The starting design was a 65-residue minibinder with two helices, and it had no clearly defined position on its target, an ASCH domain-containing protein. All structures and effects on binding described here were computed, not measured in a laboratory.

Target sequence: MSKAVLLSIRPNWCKMIWAGMKEVEVRKTRPTLETPFKAYIYCTGHDGWVMKSPKAGVQKMDSRVIGEFTCDKIDKLVHVGMMGSIEPPKLQIVTPDLWYKPADELLQAACLTEAEAEKYLKGGDGYGWHISDLRIYDRPRKLQELTGLRNTRFGMEPVEITRPPQSWGYVREL

Starting binder sequence: MLGRERLSLATVRRIYAAADAHLRRNGQSLDGLRFDITDDSSDAEKRELVDRIFAAVEAARRAQQ

Predicted starting complex, target first:
Amino acid sequence: MSKAVLLSIRPNWCKMIWAGMKEVEVRKTRPTLETPFKAYIYCTGHDGWVMKSPKAGVQKMDSRVIGEFTCDKIDKLVHVGMMGSIEPPKLQIVTPDLWYKPADELLQAACLTEAEAEKYLKGGDGYGWHISDLRIYDRPRKLQELTGLRNTRFGMEPVEITRPPQSWGYVREL
Amino acid sequence: MLGRERLSLATVRRIYAAADAHLRRNGQSLDGLRFDITDDSSDAEKRELVDRIFAAVEAARRAQQ
């Protein structure tokens, strides 16, 4: 049984991922899974978004698991201040060798401005989950087609999903 | 969170800016797409513009294949 992640993402961000515009998803936390790992996209809400599938006709996309991707890398984001400066700390990527580099290209891939990222992170750490091998389903799946996983004293055990995660949760790989 | 989320002009501007930046990295742009809504525009008008933005991105992607 392989572990995967289910991400809840709002419709306009889902459209940006679908269009190839958004290649990074920024979250406040990350799973303990090593990259690469599988992630499923749950499109939230009731915006009335539909997509015409060549194989399946018109399909409802909102309130559905619309696709999957491989998360092949996660960048850690931290706020770094300049010595002697009155400027607020700036968001930067922590490299594996514990150096800092600018986050502007990562935020562009996430379709976020610095202001939007700061509004979301509020001075805390962040994680840029990289999206690769994206697959959007011809028939979006209902949430209940996935099986959740919860940590117990006997390891990860299956649990029924009755509502989408607030941010993300562990699921069984399909 | 049952009902449809209403679109603000600010949200549509963010989508437009993100799409335009994405296209410009590949030598393209949204210069030919009019941003013709205001805060007084209806929700349907705002959604129609968002649909046009994503259609332009998809068209640009196909042209590069």

Each variant was made from, and compared with, the best design so far, which I call the reference. Substitutions always refer to the binder.

After A18I/A21K, predicted binding to the target was about unchanged. Both positions lay in helix 1, and the variant did take up a defined position. Ile18 rested against target Met16, Met21 and Cys111, a sulfur-containing patch chemically suited to a nonpolar side chain, while Lys21 lay against target Gln108. These plausible contacts brought no clear advantage, so the starting design remained the reference.

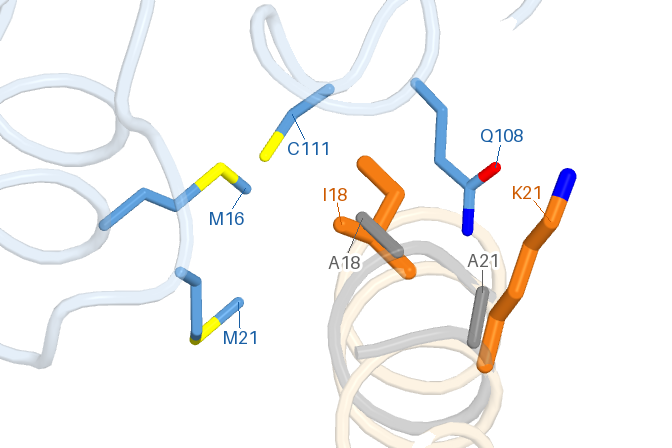
A18I/A21K near target Met16, Met21, Gln108 and Cys111, with old side chains in gray, new ones in orange and target residues in blue. Only one of the repeated predictions is pictured each time, with dashes for its possible hydrogen bonds; the discussion ignores those that don't recur across predictions.

The L7F/A19I/R47I variant was expected to bind more weakly than the reference. It put an aromatic ring in the loop before helix 1, enlarged an alanine in that helix and removed a positive charge from helix 2. The added hydrophobic surface left the binder without a settled position, so there were no dependable contacts to explain the decline.

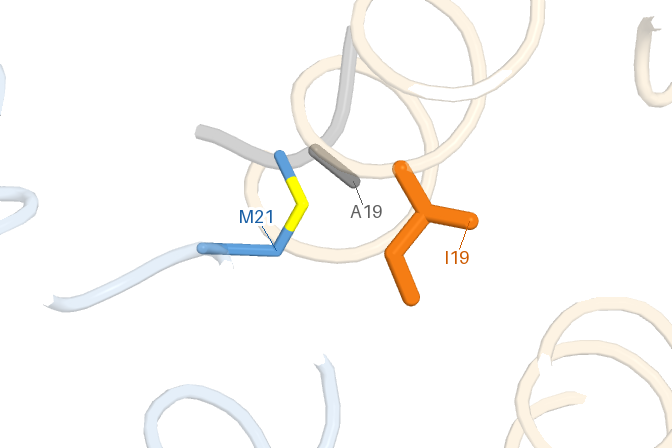
Binder substitution A19I beside target Met21.

With L7M/R25Q/R47Y, modelled affinity stayed roughly where it was. Met7 in the loop grazed target Asn12, Tyr47 in helix 2 brushed target Asn12 and Asp47, and Gln25 in helix 1 found no lasting partner. Such glancing contacts probably buried too little surface to matter, and the substitutions were not kept.

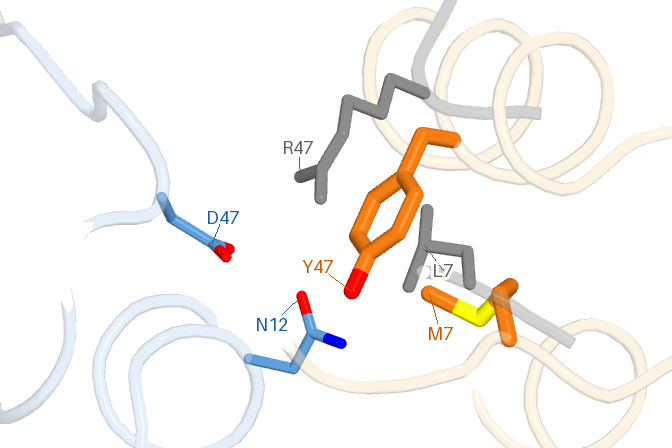
L7M/R47Y with target Asn12 and Asp47.

For predicted binding, R14G/H22Q was detrimental. Neither this variant nor the starting design docked reliably, so contacts could not account for the difference. Both substitutions fell in helix 1, and since glycine tends to destabilize helices, a less well-formed helix was one possible cause.

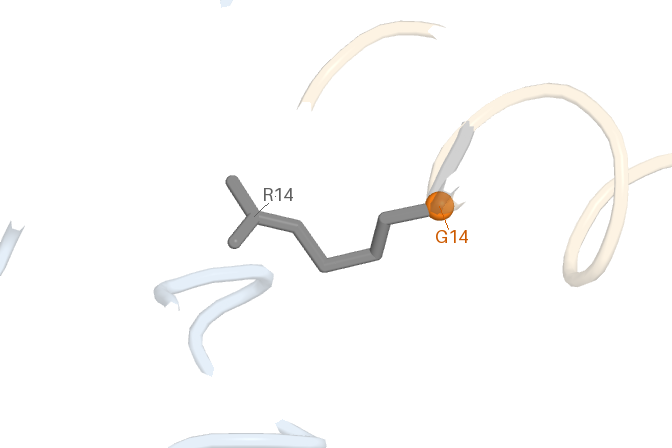
R14G, with the earlier binder laid onto the variant's pose and no target residue near enough to draw.

When the binder took on A17R/A21M, its computed engagement with the target was greatly enhanced. The complex now had a defined arrangement, in which Arg17 formed a salt bridge with target Glu116 and binder Met21 packed against target Gln108. The two positions were about one turn apart on the same face of helix 1. Longer side chains plausibly reached what the alanines could not, with arginine supplying a complementary charge and methionine a flexible packing surface. Because they arrived together, neither could take sole credit. This variant became the reference.

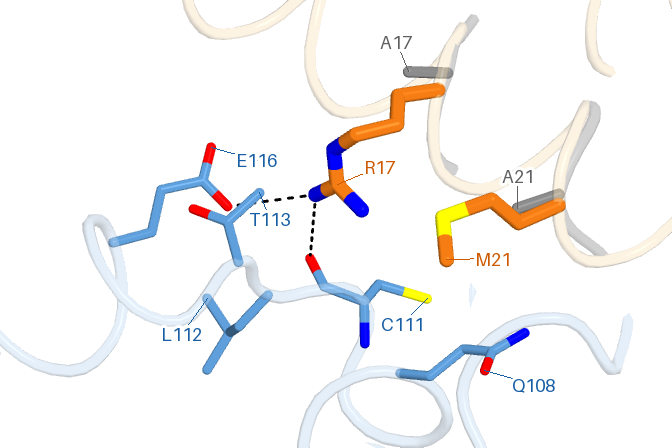
A17R/A21M facing target Gln108, Cys111, Leu112, Thr113 and Glu116.

As a variant of that reference, E5G/F54W/R61H was predicted to be a far weaker binder, and it lost its defined position. Glu5 in the loop had formed a salt bridge with target Arg10, which glycine could not replace. Phe54 in helix 2 had nestled among target Lys15, Met16, Ala19 and Met21, where tryptophan may have been too bulky. Arg61 had made no consistent contact, so the other two substitutions were the likelier causes.

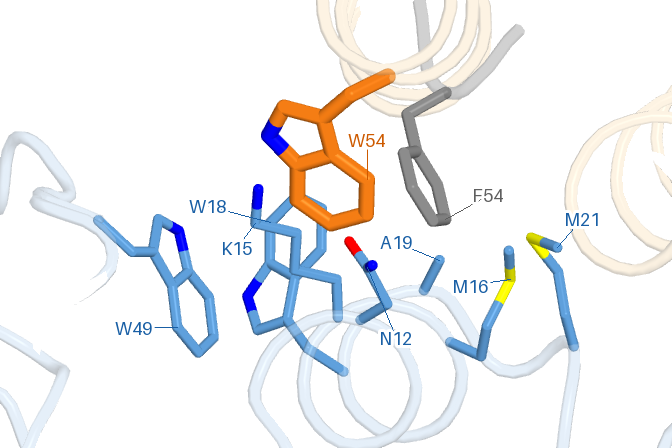
F54W among target Lys15, Met16, Trp18, Ala19 and Met21.

Modelled binding after A18N/H22V was sharply reduced. In the reference, helix 1 had placed Ala18 against target Cys111 and His22 against target Met21, whereas the variant had no reliable placement. Valine is shorter than histidine, branches close to the backbone and is a mediocre helix former, so it may have fitted poorly. The polar amide introduced at position 18 could also have contributed.

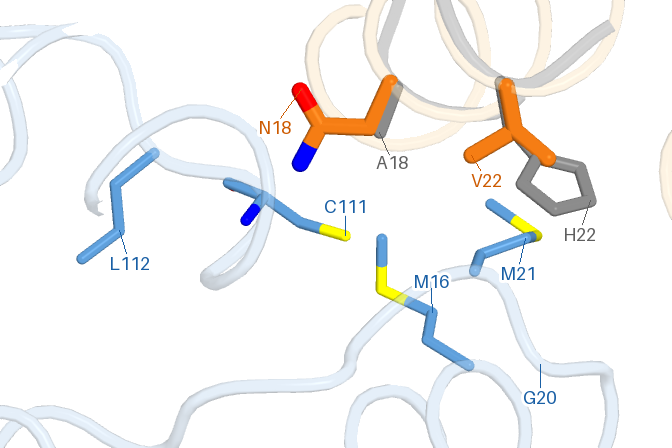
A18N/H22V laid onto the earlier design's pose, near target Met16, Met21 and Cys111.

The A18N/F54L/E58R variant was expected to bind more strongly than the reference. Asn18 kept the packing against target Cys111 and added a hydrogen bond to its backbone, something an alanine side chain cannot do. In helix 2, Leu54 lay against target Lys15 and Trp18, giving up the phenylalanine's contacts with target Met16, Ala19 and Met21. Where Glu58 had lacked a steady partner, Arg58 hydrogen-bonded to the backbone of target Trp18 and packed against that residue and target Ala19. Arginine may have suited this spot because the end of a helix exposes backbone carbonyls.

Elsewhere, binder Thr11 gained contact with target Asn12, and binder Arg47 gained a hydrogen bond to the backbone of target Asp47, although it also came near the positive charge of target Lys15. No single substitution could be credited, but A18N was evidently acceptable in this company, which shifted suspicion for the preceding result toward H22V. All three substitutions were carried into the new reference.

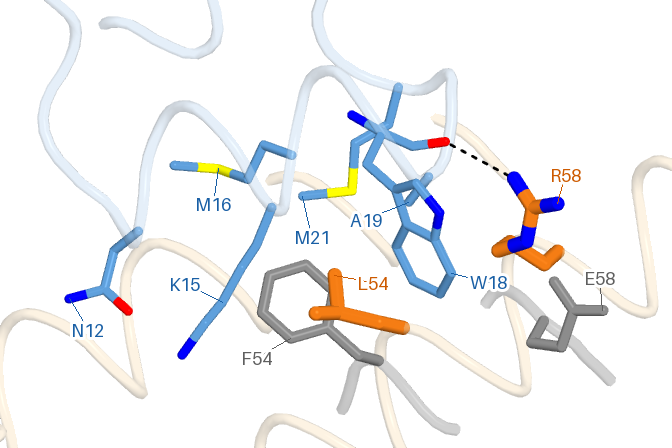
F54L/E58R alongside target Lys15, Met16, Trp18, Ala19 and Met21.

With R4S/L7A/V57E, predicted affinity fell steeply, and the binder no longer docked in a defined way. In the loop, Arg4 had hydrogen-bonded to the backbone of target Asp47, while Leu7 had only skimmed target Asn12. Val57 in helix 2 had covered target Ala19 and Met21. A carboxylate would be costly to bury on that nonpolar patch, and serine probably lacked the reach of Arg4, so either change could have hurt.

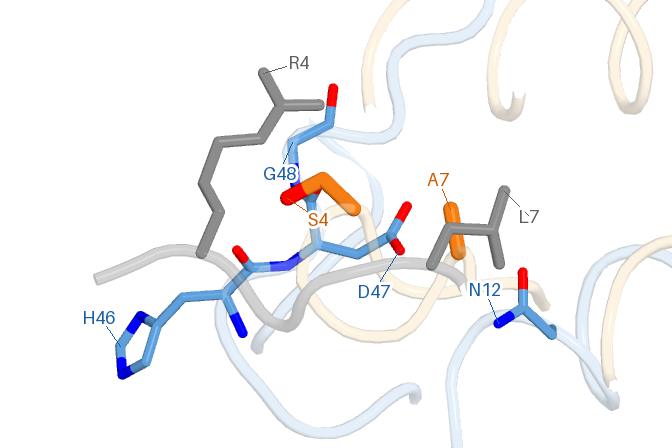
R4S/L7A laid onto the earlier design's pose, near target Asn12, His46, Asp47 and Gly48.

For computed binding, R4Y/I15V was strongly detrimental. Tyr4 lost the hydrogen bond to the backbone of target Asp47 and merely brushed target His46. In helix 1, the smaller Val15 still met target Met16 but no longer reached target Asn12, and binder Leu54 also came away from target Trp18. Binder Arg47 no longer sat near the like charge of target Lys15, but any relief was apparently outweighed by the lost hydrogen bond and thinner packing.

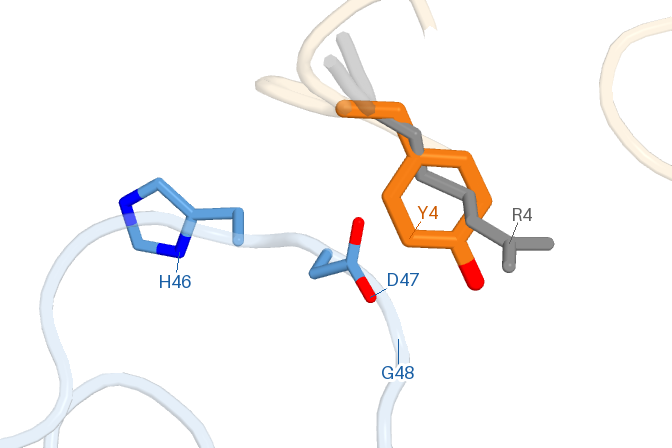
R4Y next to target His46, Asp47 and Gly48.

When the binder took on E5D/R17G/R25S, its predicted engagement was severely impaired, leaving no dependable docking position. Glu5 and Arg17 had formed salt bridges with target Arg10 and Glu116, respectively, while Arg25 had only grazed target Glu23 and Gln108. Aspartate kept the charge at position 5 but shortened its reach. Glycine removed the charge at position 17 and may have loosened helix 1, making it the strongest suspect, though it was not tested alone.

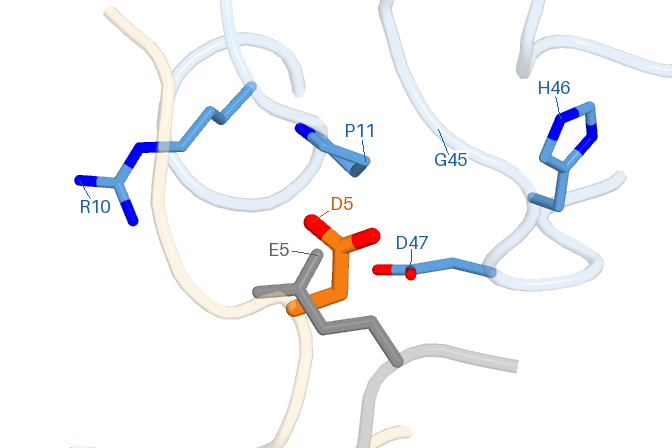
E5D near target Arg10, Pro11, His46 and Asp47.

As a variant of the reference, G3Q/R17K was modelled as a weaker binder. Gln3 in the loop touched target His46 as lightly as the glycine had. Lys17, despite its positive charge, did not keep the salt bridge with target Glu116, and neighbouring Asn18 lost its hydrogen bond to target Cys111. This suggested that position 17 depended on arginine's length and broad guanidinium group as well as its charge.

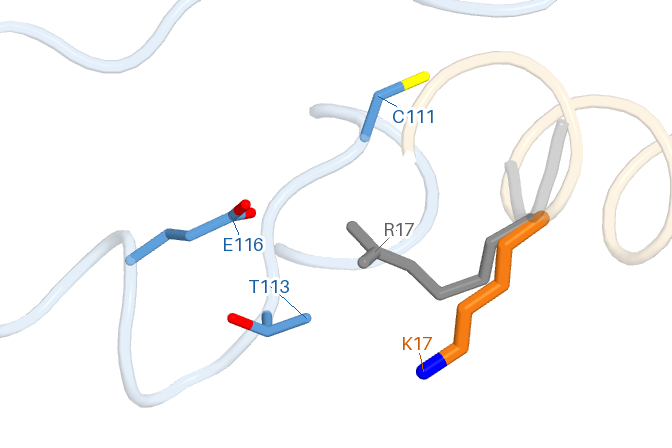
R17K with target Cys111, Thr113 and Glu116.

Predicted binding after N18A/H22I was greatly reduced. Ala18 lost both the hydrogen bond and the packing with target Cys111, and only just reached target Met21. Ile22 lay against that methionine as histidine had, but the binder as a whole shifted. Its Asp51 and Arg61 formed new salt bridges with target Lys15 and Glu23, while its Arg4, Thr11 and Arg14 lost their respective interactions with the target's Asp47 backbone, Asn12 and Trp13. Asn18 and His22 may therefore have helped hold helix 1 in register, and the new charge pairs did not compensate.

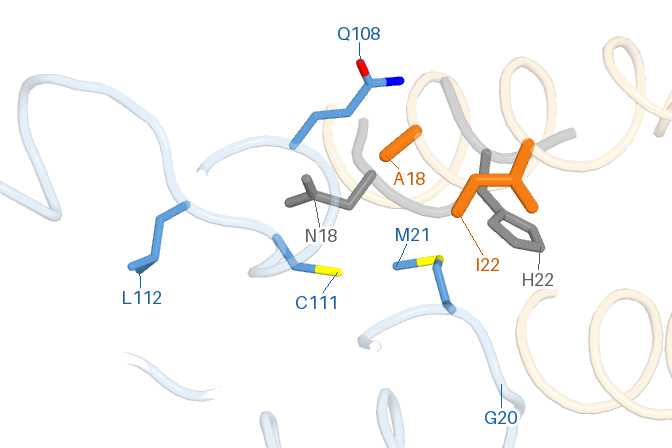
N18A/H22I near target Gly20, Met21, Gln108 and Cys111.

The N18Q/R47F variant was expected to bind much more weakly than the reference. Gln18 still rested on target Cys111 but lacked the backbone hydrogen bond, perhaps because an extra methylene misplaced the amide. Phe47 gave up arginine's salt bridge and hydrogen bond with target Asp47 for a faint touch on target Asn12. Binder Thr11 and Ile15 left that asparagine, and binder Arg14 left target Trp13. New contacts from binder Glu5, Arg14 and Asp51 to target Asn12, Cys111 and Lys15, respectively, did not make up the difference.

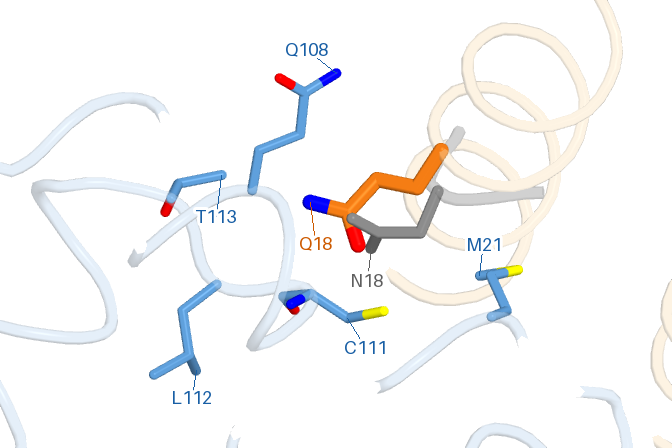
N18Q among target Met21, Gln108, Cys111 and Leu112.

With R25K/R61D, computed affinity decreased sharply. Lys25 lost the arginine's light contacts with target Glu23 and Gln108. Near the end of helix 2, Arg61 had lain against target Gly20, whereas Asp61 scarcely reached target Ala19 and might have been repelled by nearby target Glu23. Farther away, binder Arg4 lost its hydrogen bond, and Thr11 and Ile15 came off target Asn12. Binder Asp51 paired with target Lys15 and binder Leu54 met target Met21, without rescuing the variant.

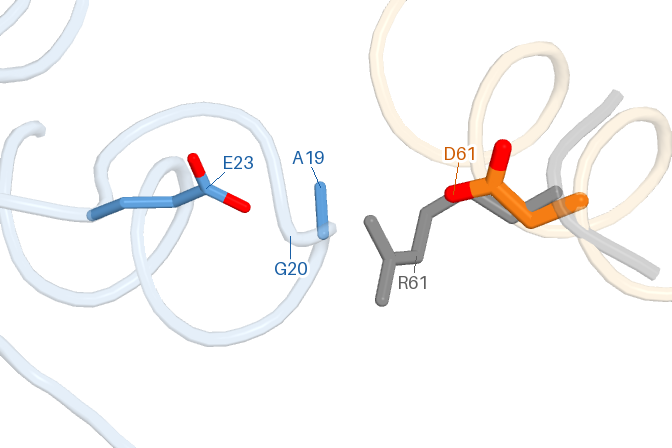
R61D beside target Ala19, Gly20 and Glu23.

For modelled binding, T11N/V57L/R61V was highly detrimental, and no well-defined complex remained. Each replaced residue had supplied packing: Thr11 against target Asn12, Val57 against target Ala19 and Met21, and Arg61 against target Gly20. Leucine preserved the nonpolar character of position 57 but changed its shape, and valine shortened position 61 considerably. A poorer fit was plausible, though the contacts did not single out a cause.

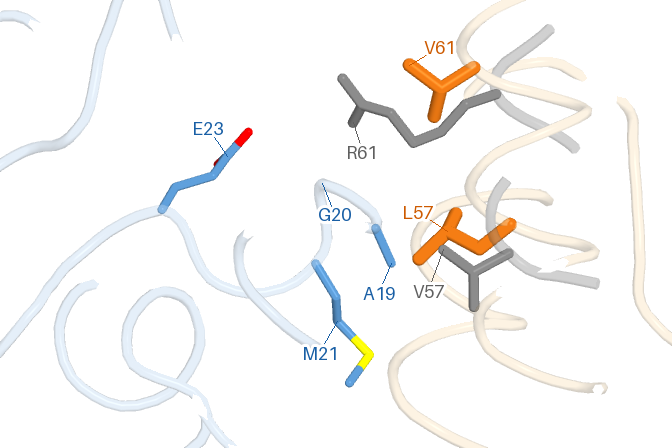
V57L/R61V with target Ala19, Gly20, Met21 and Glu23.

When the binder took on T11I/N18S/R61S, its expected engagement was heavily impaired. Ile11 had no stable contact where threonine had met target Asn12, and Ser18 left target Cys111 to graze target Met21. Ser61 traded packing on target Gly20 for a hydrogen bond to the backbone of target Ala19. The binder moved, with its Arg14 exchanging target Trp13 for the Cys111 backbone and its Asp51 pairing with target Lys15, while its Arg4 hydrogen bond and Ile15 contact with target Asn12 disappeared. Serine may simply have been too short to stand in for Asn18.

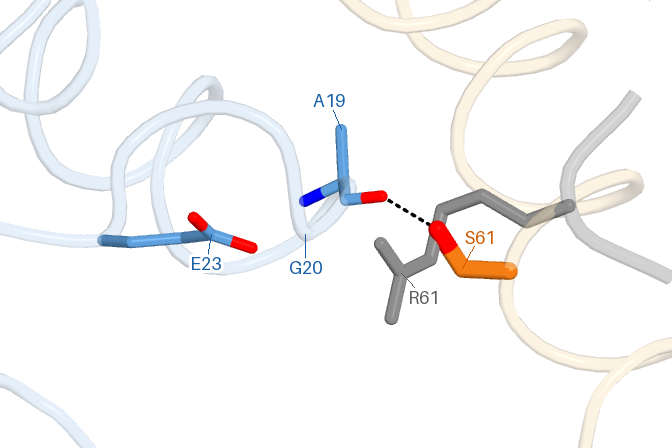
R61S near target Ala19, Gly20 and Glu23.

As a variant of the reference, N18Q/A19M/R58L was predicted to be a much weaker binder, with no settled position on the target. It altered both Asn18 and Arg58, which had hydrogen-bonded to the target backbone at Cys111 and Trp18. Leucine's side chain cannot form such a bond, and glutamine had already failed to do so at position 18. Methionine may also have crowded the spot where binder Ala19 had met target Met21.

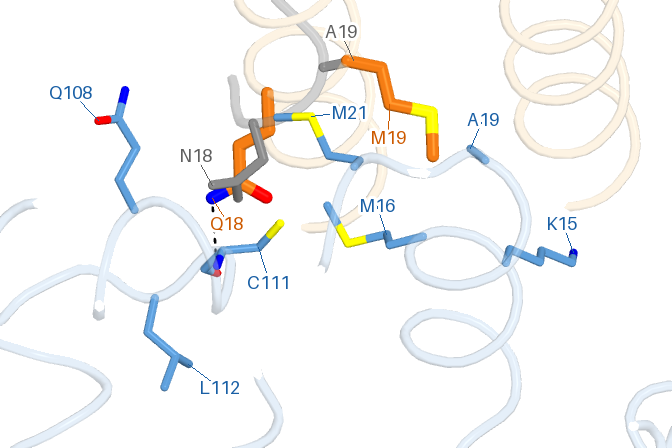
N18Q/A19M amid target Met16, Met21, Gln108 and Cys111.

The best design overall was therefore A17R/A18N/A21M/F54L/E58R. It had a confidently modelled interface and was predicted to bind far better than the starting design.

Final binder sequence: MLGRERLSLATVRRIYRNADMHLRRNGQSLDGLRFDITDDSSDAEKRELVDRILAAVRAARRAQQ

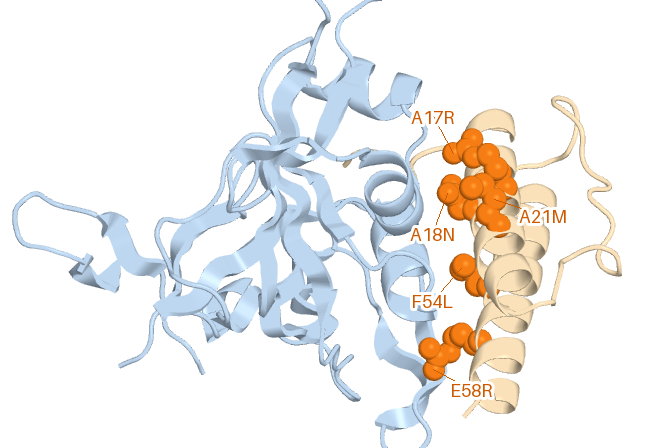
The whole final complex, with the target in pale blue, the binder in pale orange and side chains that differ from the start as orange spheres.

The predictions favored a helix 1 with polar side chains of the appropriate reach: arginine at 17, joining Arg14 at target Glu116, and asparagine at 18 for the backbone of target Cys111. Around these, binder Thr11 and Ile15 covered target Asn12, binder Ala19 and His22 met target Met21, and binder Met21 lay on target Gln108. On helix 2, they favored modest nonpolar side chains, Leu54 and Val57, against the target surface from Lys15 to Met21, with arginines at 58 and 61 along target Trp18 to Gly20. Binder Arg4 and Arg47 engaged target Asp47, and binder Glu5 complemented target Arg10.

The predictions disfavored variants with glycine in helix 1, lysine at 17, glutamine or serine at 18, valine or isoleucine at 22, tryptophan at 54, or an acid at 57 or 61. They also gave no net reward for new salt bridges when established hydrogen bonds and packing were lost. Since every variant carried several substitutions, these preferences remained inferences, but together they favored matching side-chain length and shape to this target as closely as charge.